A nanobody against a Bacillaceae DUF1653 protein

The nanobody covers a patch of a DUF1653 domain-containing protein from Bacillaceae that is formed by a loop near the amino terminus, neighbouring strands and a short helix. The patch mixes hydrophobic side chains with charged and polar ones.

Target: MEGRIIVKRGEFYKHFKGNTYQVMGLALDSESKEVMVIYKSFKDEITWVRPYSEFTDVHPEHNVKRFKKVEVTE

Starting nanobody: EVQLVESGGGVVQPGGSLRLSCAASGSTSNGIAEAWYRQAPGKQRELVALILPDGTTYSADSVKGRFTISRVNAKDTVYLQMNSLRPEDTALYYCYMEVAVGGRQLKYWGQGTLVTVSS

Folding the sequences together gives this model.
């Protein structure tokens, strides 16, 4: 329970370079079976994919969270 | 690193039930997903059931309504409850776990537990 980082469809995340994305969902890579995060840029509406482990990591070169969850009040 | 040990396999009559257990040990705090796969002789290994970080589950169509995956994080244990077993469910059942280590997704497999459904 503790220690799991949870990423859910609909959540907003800010990349350390400043852009904001919305998580569109999770998927499995059909070859590697790895869980992938599907996320969409607010800036240009491009949809991206990245491994769950990388989406949730501390960036190895910049030593900050690659993505930080943003609360959006509706 | 993670070690996975399956248990609960055996021989059961058609229509019977079994509960498989997968005990995880080692560095499990950054778990991402757990799953059960199975492989019958001469067939490719197939996904049976999946549980995601938020507890969302999926099952293969062939077992939907009959098999249920669950996870008890406090015990580092994943289960597969198998009901209404059929001869075609006979297979070696493997536990699978993904763990985040830095930016990498490490994948672990158990050695498997045999389920035989036979009159």
């Amino acid at each position: 329970m503790e220690g799991r980082i949870i990423v859910k469809r609909g959540e907003f995340y800010k990349h350390f370079k400043g852009n904001t994305y919305q998580v569109m969902g999770l998927a499995l890579d059909s070859e590697s079976k790895e869980v992938m995060v599907i996320y969409k840029s607010f800036k240009d509406e491009i949809t991206w994919v990245r491994p769950y482990s990388e989406f949730t990591d501390v960036h190895p070169e910049h030593n900050v969270k690659r993505f930080k969850k943003v609360e959006v009040t509706e | 690193e993670v070690q996975l040990v399956e248990s609960g396999g055996g021989v059961v009559q058609p229509g019977g039930s079994l509960r498989l257990s997968c005990a995880a040990s080692g560095s499990t705090s950054n778990g991402i997903a757990e799953a059960w796969y199975r492989q019958a002789p001469g067939k490719q290994r197939e996904l049976v059931a999946l549980i995601l970080p938020d507890g969302t589950t999926y099952s293969a169509d062939s077992v939907k309504g009959r098999f249920t995956i669950s996870r008890v994080n406090a015990k580092d244990t994943v289960y597969l409850q198998m009901n209404s077993l059929r001869p075609e469910d006979t297979a070696l059942y493997y536990c699978y776990m993904e763990v985040a280590v830095g930016g990498r997704q490490l994948k672990y497999w158990g050695q498997g537990t045999l389920v035989t459904v036979s009159s």

All structures and outcomes here are computed by a predictive model, with nothing measured in a laboratory. Numbering runs sequentially along each chain and follows no antibody scheme. Each round makes substitutions in the incumbent, the best nanobody so far, and is compared with it.

What happens on changing proline 53 to valine, at a CDR2 position that rests against target Tyr52?

Prediction: The modelled interaction gets stronger, and this variant becomes the incumbent. Valine keeps the Tyr52 contact and also reaches target Arg4, while contacts from binder Ile32, Tyr37 and Asp54 are lost. Its branched side chain may fit better between the two target residues.

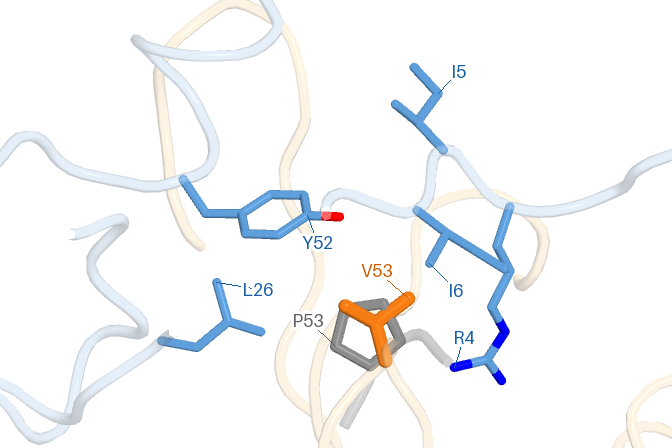
Proline 53 to valine near target Arg4, Ile6 and Tyr52, with the old side chain gray, the new one orange and target residues blue. Each close-up shows one of several predicted models, with close polar atoms joined by dashes; a bond that most other predictions lack is treated as absent in the text.

What about glycine 31 to arginine, isoleucine 32 to methionine and leucine 50 to isoleucine? The glycine's backbone hydrogen-bonds to target Arg4, Ile32 lies against target Val35 and Tyr52, and Leu50 meets target Leu28.

Prediction: This is a far poorer predicted binder, with no reliable placement on the target. A second arginine beside Arg4 could be repelled, but the three effects cannot be separated.

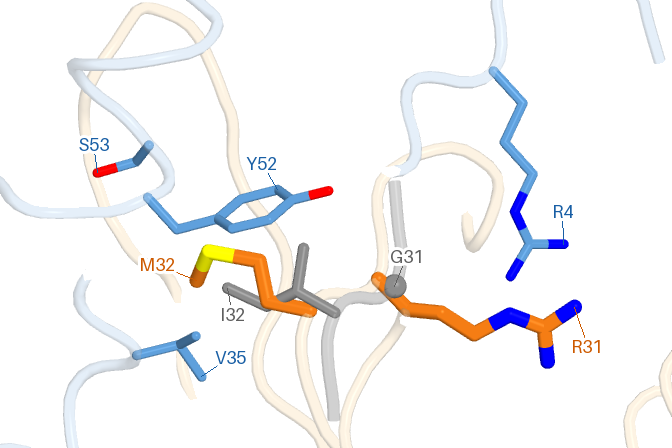
Isoleucine 32 to methionine and glycine 31 to arginine, with target Arg4, Val35 and Tyr52.

How do alanine 33 to leucine, glutamate 98 to glutamine and glutamine 105 to threonine fare? Ala33 grazes target Val35. Glu98 and Gln105 both touch target Glu34 and bond to Val35's backbone, and Gln105 also engages target Pro51, Tyr52 and Ser53.

Prediction: Predicted affinity rises sharply, and all three are carried forward. Leu33 nestles against target Leu28 and Val35, largely replacing binder Leu50 at Leu28. Gln98 bonds to the backbone of target Lys33 and Val35, Thr105 keeps Glu34 and Ser53, and binder Lys107 gains a salt bridge to Glu34. Better hydrophobic filling and one less acid beside Glu34 could both help, though neither is isolated.

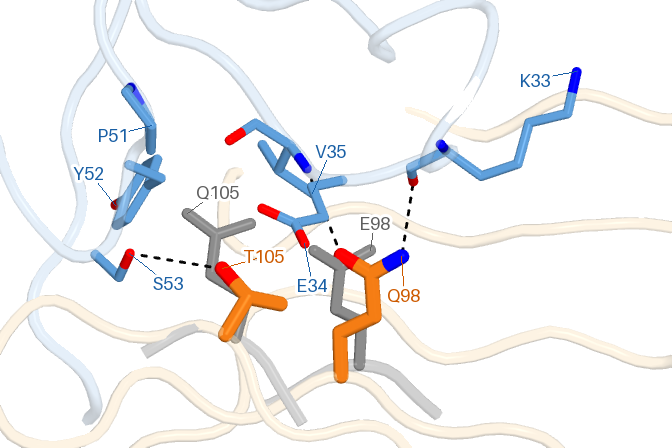
Glutamine 105 to threonine and glutamate 98 to glutamine, with target Lys33, Glu34, Val35 and Ser53.

What follows from leucine 33 to valine, alanine 100 to histidine and glycine 103 to serine? Leu33 covers target Leu28 and Val35, Ala100 sits against target Ser53, and Gly103 bonds to that serine through its backbone.

Prediction: The modelled interaction gets much weaker, and no dependable complex emerges. Less hydrophobic reach, crowding near Ser53, or both may be responsible.

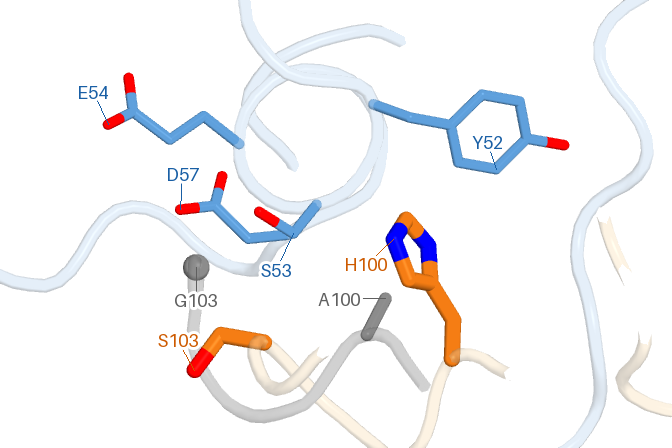
Alanine 100 to histidine and glycine 103 to serine, beside target Tyr52, Ser53 and Glu54.

What comes of serine 29 to proline, glycine 31 to lysine and leucine 52 to proline? Ser29 brushes target Arg4, Gly31 bonds to it, and Leu52 leans on target Leu26.

Prediction: Predicted affinity falls steeply, leaving the binding position uncertain. Prolines might distort the loops, and lysine would bring positive charge toward Arg4.

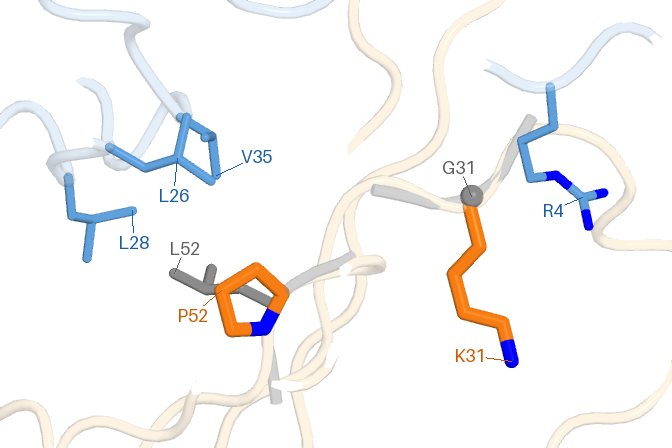
Leucine 52 to proline and glycine 31 to lysine, with target Arg4, Leu26 and Leu28.

What is the effect of glutamate 34 to methionine, glycine 55 to aspartate and lysine 107 to histidine? Binder Glu34 pairs with target Arg4, and Gly55 has no lasting contact. Lys107 pairs with the target's own Glu34 and bonds to target Ser32's backbone.

Prediction: The variant is a poorer predicted binder. Met34 and Asp55 make no stable contact, and His107 only skims its partners. Losing two salt bridges probably outweighs a new one between binder Asp76 and Arg4.

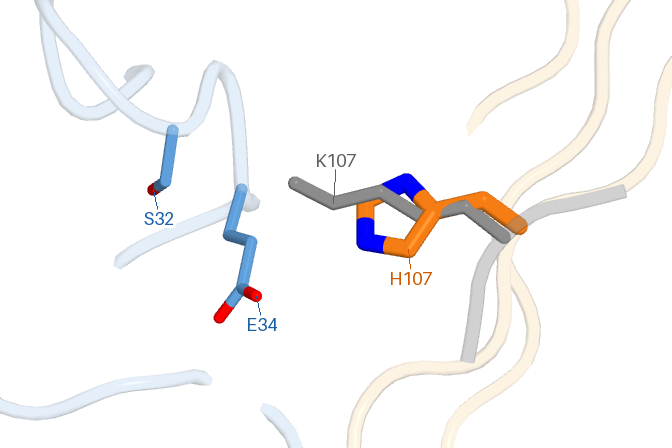
Lysine 107 to histidine, with target Ser32 and Glu34.

How does the design respond to leucine 33 to phenylalanine, aspartate 54 to tyrosine and alanine 100 to glycine? The original residues touch target Leu28 and Val35, Leu26, and Ser53, respectively.

Prediction: The modelled interaction gets far weaker. Phe33 loses Leu28, and Gly100 scarcely reaches Ser53. Tyr54 adds target Lys8, but binder Leu52 leaves Leu26. The aromatic rings may disturb the fit over the target's leucines.

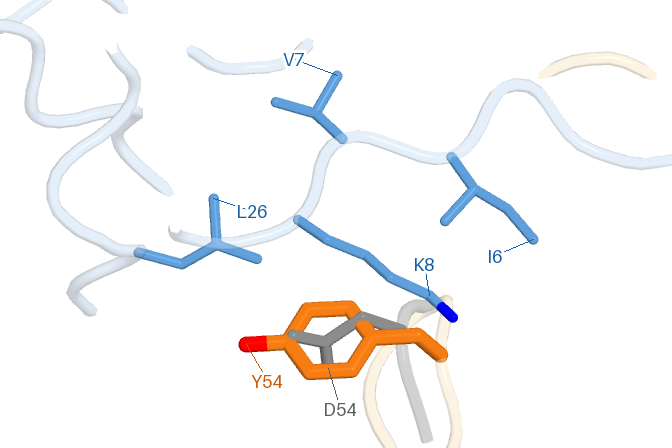
Aspartate 54 to tyrosine, near target Ile6, Lys8 and Leu26.

And isoleucine 32 to methionine, arginine 104 to tyrosine and lysine 107 to glutamate? Ile32 contacts target Val35 and Tyr52, Arg104 grazes target Ser53, and Lys107 holds target Ser32 and Glu34.

Prediction: Predicted affinity falls a long way. Met32 keeps its partners and adds Ser53, which Tyr104 only brushes. Glu107 loses both the hydrogen bond and the salt bridge, making charge reversal near an acidic target residue a likely cause.

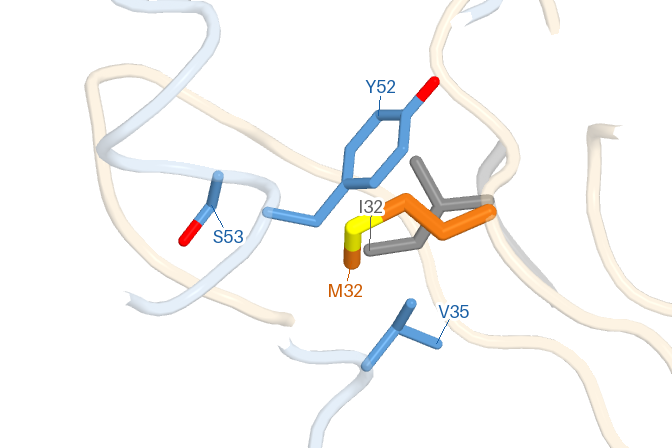
Isoleucine 32 to methionine, with target Val35, Tyr52 and Ser53.

What do leucine 33 to valine, glutamine 98 to serine and threonine 105 to glutamine do? Leu33 spans target Leu28 and Val35, Gln98 bonds to the backbone of target Lys33 and Val35, and Thr105 meets target Glu34 and Ser53.

Prediction: The result is a much poorer predicted binder. Val33 misses Leu28 and Ser98 loses steady contact, although Gln105 bonds to Val35's backbone. The shorter side chains at 33 and 98 probably cannot span the gap.

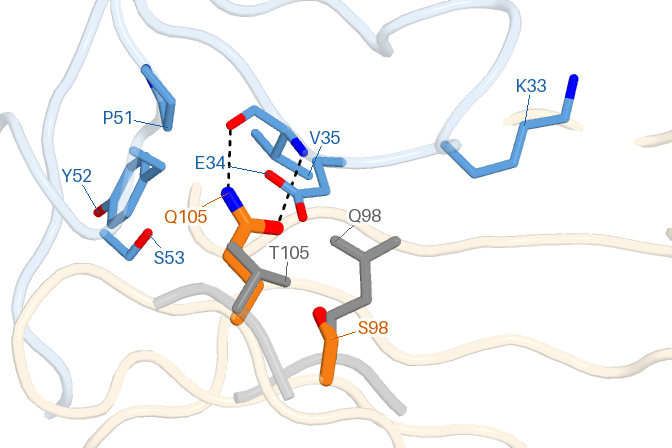
Threonine 105 to glutamine and glutamine 98 to serine, with target Lys33, Glu34, Val35 and Ser53.

What happens with glycine 103 to arginine alone, where the CDR3 backbone bonds to target Ser53?

Prediction: Predicted affinity falls. Arginine keeps that bond, touches target Asp57 and forms a salt bridge with target Glu54, but also approaches target Arg66. Repulsion there, or the loss of glycine's backbone freedom, may outweigh the gains.

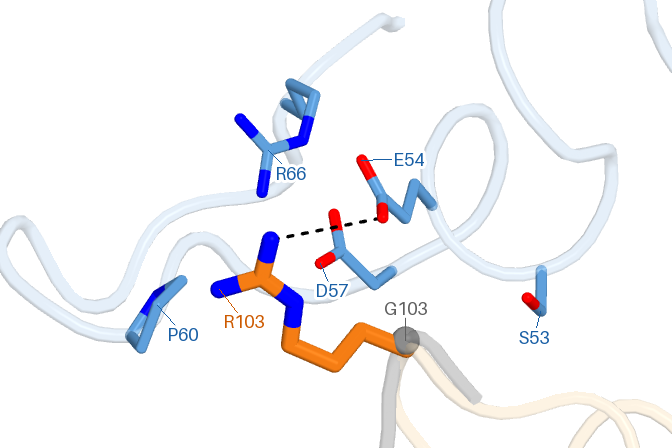
Glycine 103 to arginine, with target Ser53, Glu54, Asp57 and Arg66.

What about serine 29 to alanine, isoleucine 32 to valine and leucine 50 to valine? Ser29 and Leu50 lightly touch target Arg4 and Leu28, respectively, while Ile32 lies on target Val35 and Tyr52.

Prediction: The modelled interaction gets considerably weaker. Ala29 skims the target's amino-terminal stretch, Val32 keeps both partners, and Val50 loses contact. Binder Lys107's salt bridge also disappears, so smaller side chains may let the nanobody shift.

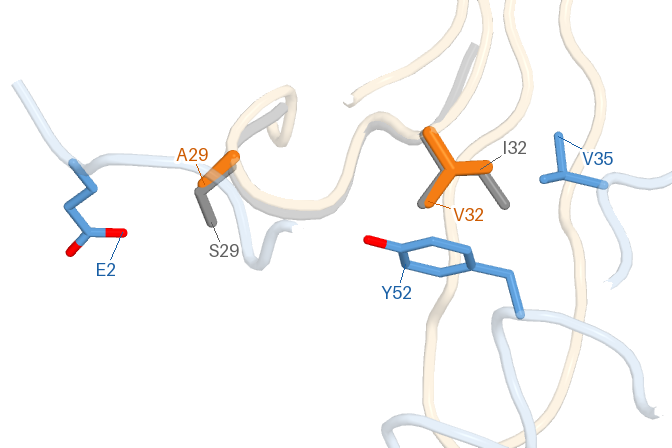
Isoleucine 32 to valine and serine 29 to alanine, with target Glu2, Val35 and Tyr52.

How do glutamate 34 to aspartate, threonine 105 to asparagine and lysine 107 to glycine compare? Binder Glu34 pairs with target Arg4, Thr105 meets target Glu34 and Ser53, and Lys107 holds target Ser32 and Glu34.

Prediction: This variant is a far poorer predicted binder. Asp34 keeps the salt bridge and Asn105 adds hydrogen bonds to target Val35 and Ser53, but Gly107 holds nothing. The missing lysine is a plausible cause.

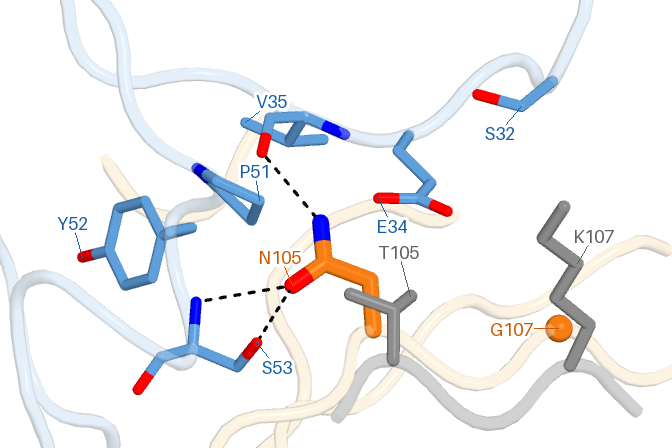
Threonine 105 to asparagine and lysine 107 to glycine, with target Ser32, Glu34, Val35 and Ser53.

What does glycine 103 to histidine do at the position whose backbone bonds to target Ser53?

Prediction: The modelled interaction gets weaker. Histidine keeps the bond and reaches target Asp57, but binder Asp54 leaves target Leu26 and binder Lys107 loses its salt bridge. Since arginine also lowered predicted affinity, this loop may favor glycine's small size or flexibility.

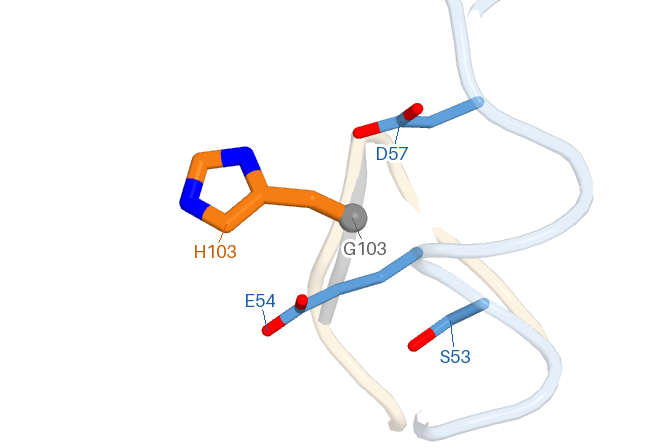
Glycine 103 to histidine, with target Ser53, Glu54 and Asp57.

What follows from threonine 28 to serine, at a CDR1 position that just brushes target Arg4?

Prediction: Predicted affinity is essentially unchanged, and the incumbent stays. Serine makes the same glancing contact, suggesting that threonine's methyl group contributes little.

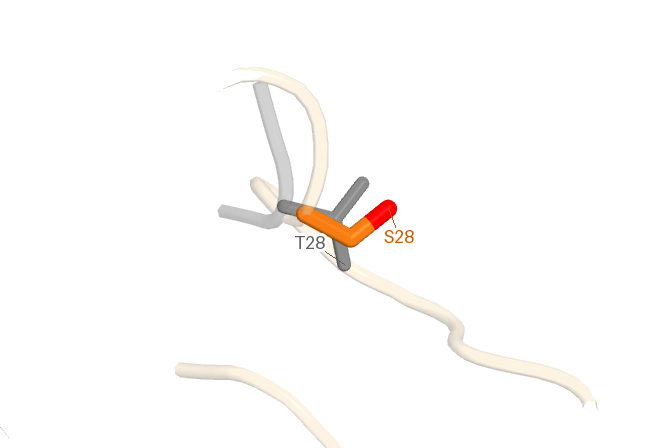
Threonine 28 to serine, with no target residue near enough to draw.

What comes of glutamate 34 to histidine, leucine 50 to threonine and arginine 104 to alanine? Binder Glu34 pairs with target Arg4, while Leu50 and Arg104 graze target Leu28 and Ser53, respectively.

Prediction: Predicted affinity falls sharply. His34 and Thr50 lack steady contacts, Ala104 still grazes Ser53, and binder Arg71 leaves Arg4. Removing the acid may make those two arginines harder to hold together.

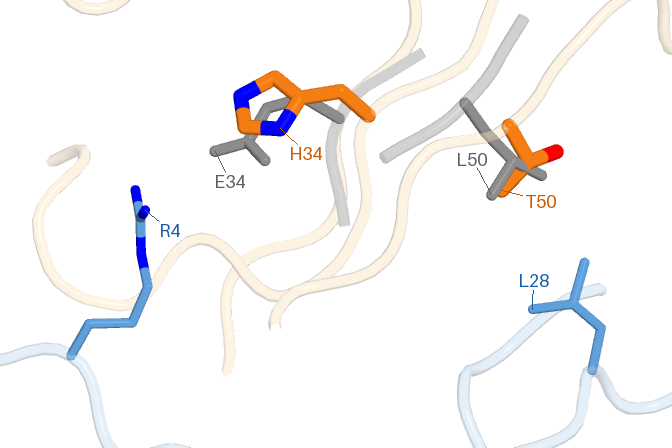
Glutamate 34 to histidine and leucine 50 to threonine, with target Arg4 and Leu28.

And glutamate 34 to aspartate, valine 53 to leucine and aspartate 54 to glutamate? The existing residues engage target Arg4, Arg4 and Tyr52, and Leu26, respectively.

Prediction: The modelled interaction gets much weaker. Leu53 trades Tyr52 for target Ile6, while Glu54 stays on Leu26. Asp34 loses the salt bridge it managed earlier, so its reach may depend on how its neighbours fit.

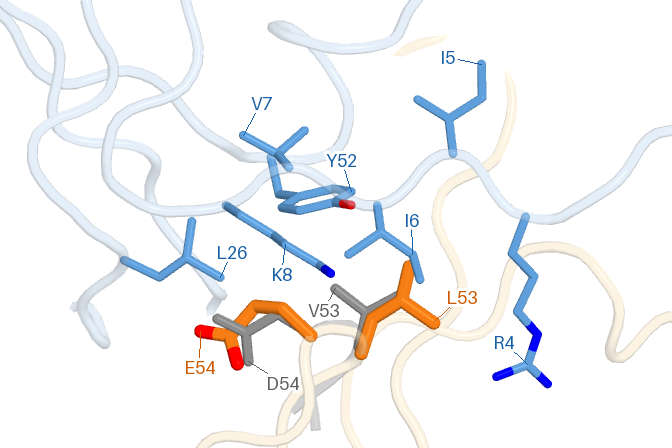
Valine 53 to leucine and aspartate 54 to glutamate, with target Arg4, Ile6, Leu26 and Tyr52.

What is the effect of leucine 52 to lysine, where CDR2 rests on target Leu26?

Prediction: This single substitution gives a much poorer predicted binder. Lysine only skims target Leu26 and Leu28, and binder Lys107 loses its salt bridge. A charged group probably suits this hydrophobic surface badly.

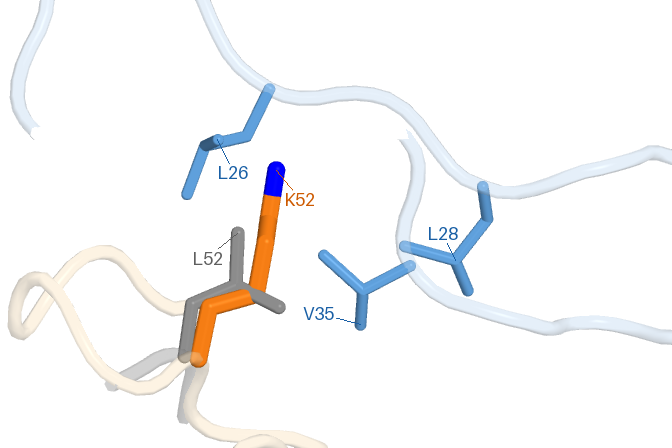
Leucine 52 to lysine, with target Leu26, Leu28 and Val35.

What about leucine 50 to aspartate, at a residue that only lightly touches target Leu28?

Prediction: Predicted affinity falls steeply, and the model cannot settle on a bound arrangement. So slight a contact hardly explains this. Burying a charge may be costly, or Leu50 may support neighbouring binder side chains.

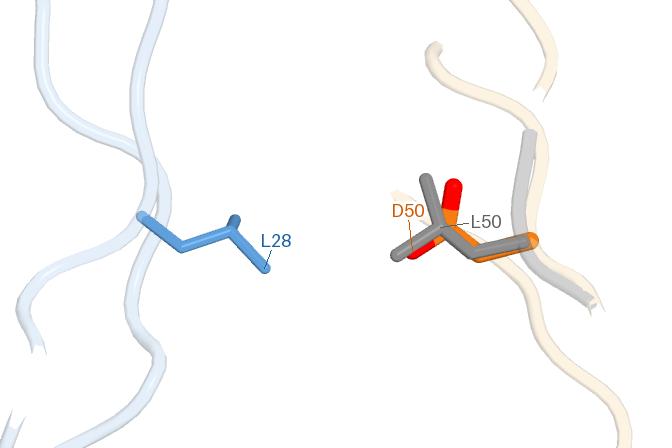
Leucine 50 to aspartate, overlaid on the incumbent's pose beside target Leu28.

How do aspartate 54 to tyrosine, arginine 104 to leucine and lysine 107 to threonine fare? Asp54 touches target Leu26, Arg104 brushes target Ser53, and Lys107 holds target Ser32 and Glu34.

Prediction: The modelled interaction gets far weaker. Tyr54 adds target Ile6 and Lys8, but binder Leu52 again leaves Leu26. Leu104 stays peripheral and Thr107 loses contact. The lost leucine and lysine contacts could both matter.

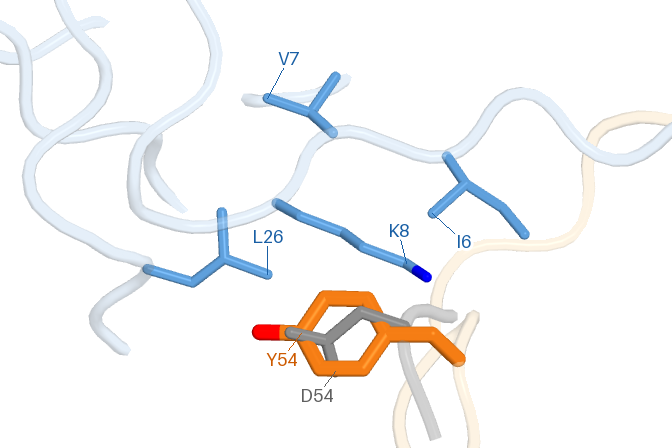
Aspartate 54 to tyrosine, with target Ile6, Lys8 and Leu26.

The best design overall comes from round three and carries proline 53 to valine, alanine 33 to leucine, glutamate 98 to glutamine and glutamine 105 to threonine. It is a far better predicted binder than the start, with a confidently modelled interface.

Final nanobody: EVQLVESGGGVVQPGGSLRLSCAASGSTSNGILEAWYRQAPGKQRELVALILVDGTTYSADSVKGRFTISRVNAKDTVYLQMNSLRPEDTALYYCYMQVAVGGRTLKYWGQGTLVTVSS

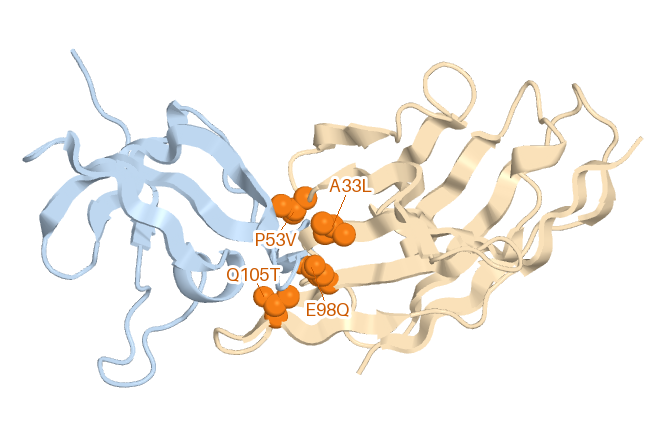
The whole final complex, with the target pale blue, the binder pale orange and side chains that differ from the start as orange spheres.

What does this target want from a binder? The predictions favor aliphatic side chains over target Leu26, Leu28, Val35 and Tyr52, supplied by binder Ile32, Leu33, Leu52 and Val53, with Leu50 alongside. Around that core, they favor an acid at binder 34 and glycine at 31 facing target Arg4, and lysine at 107 facing target Glu34. Neutral, polar Gln98 and Thr105 bond to the target's strand backbone and Ser53, with small Ala100 and Gly103 beside that serine.

The clearest things to avoid are aspartate at 50, lysine at 52 and bulky residues at 103, each of which lowers predicted affinity alone. Apart from those and Val53, these preferences rest on combined substitutions and are less certain. Extra contacts by themselves do not ensure a stronger modelled interaction.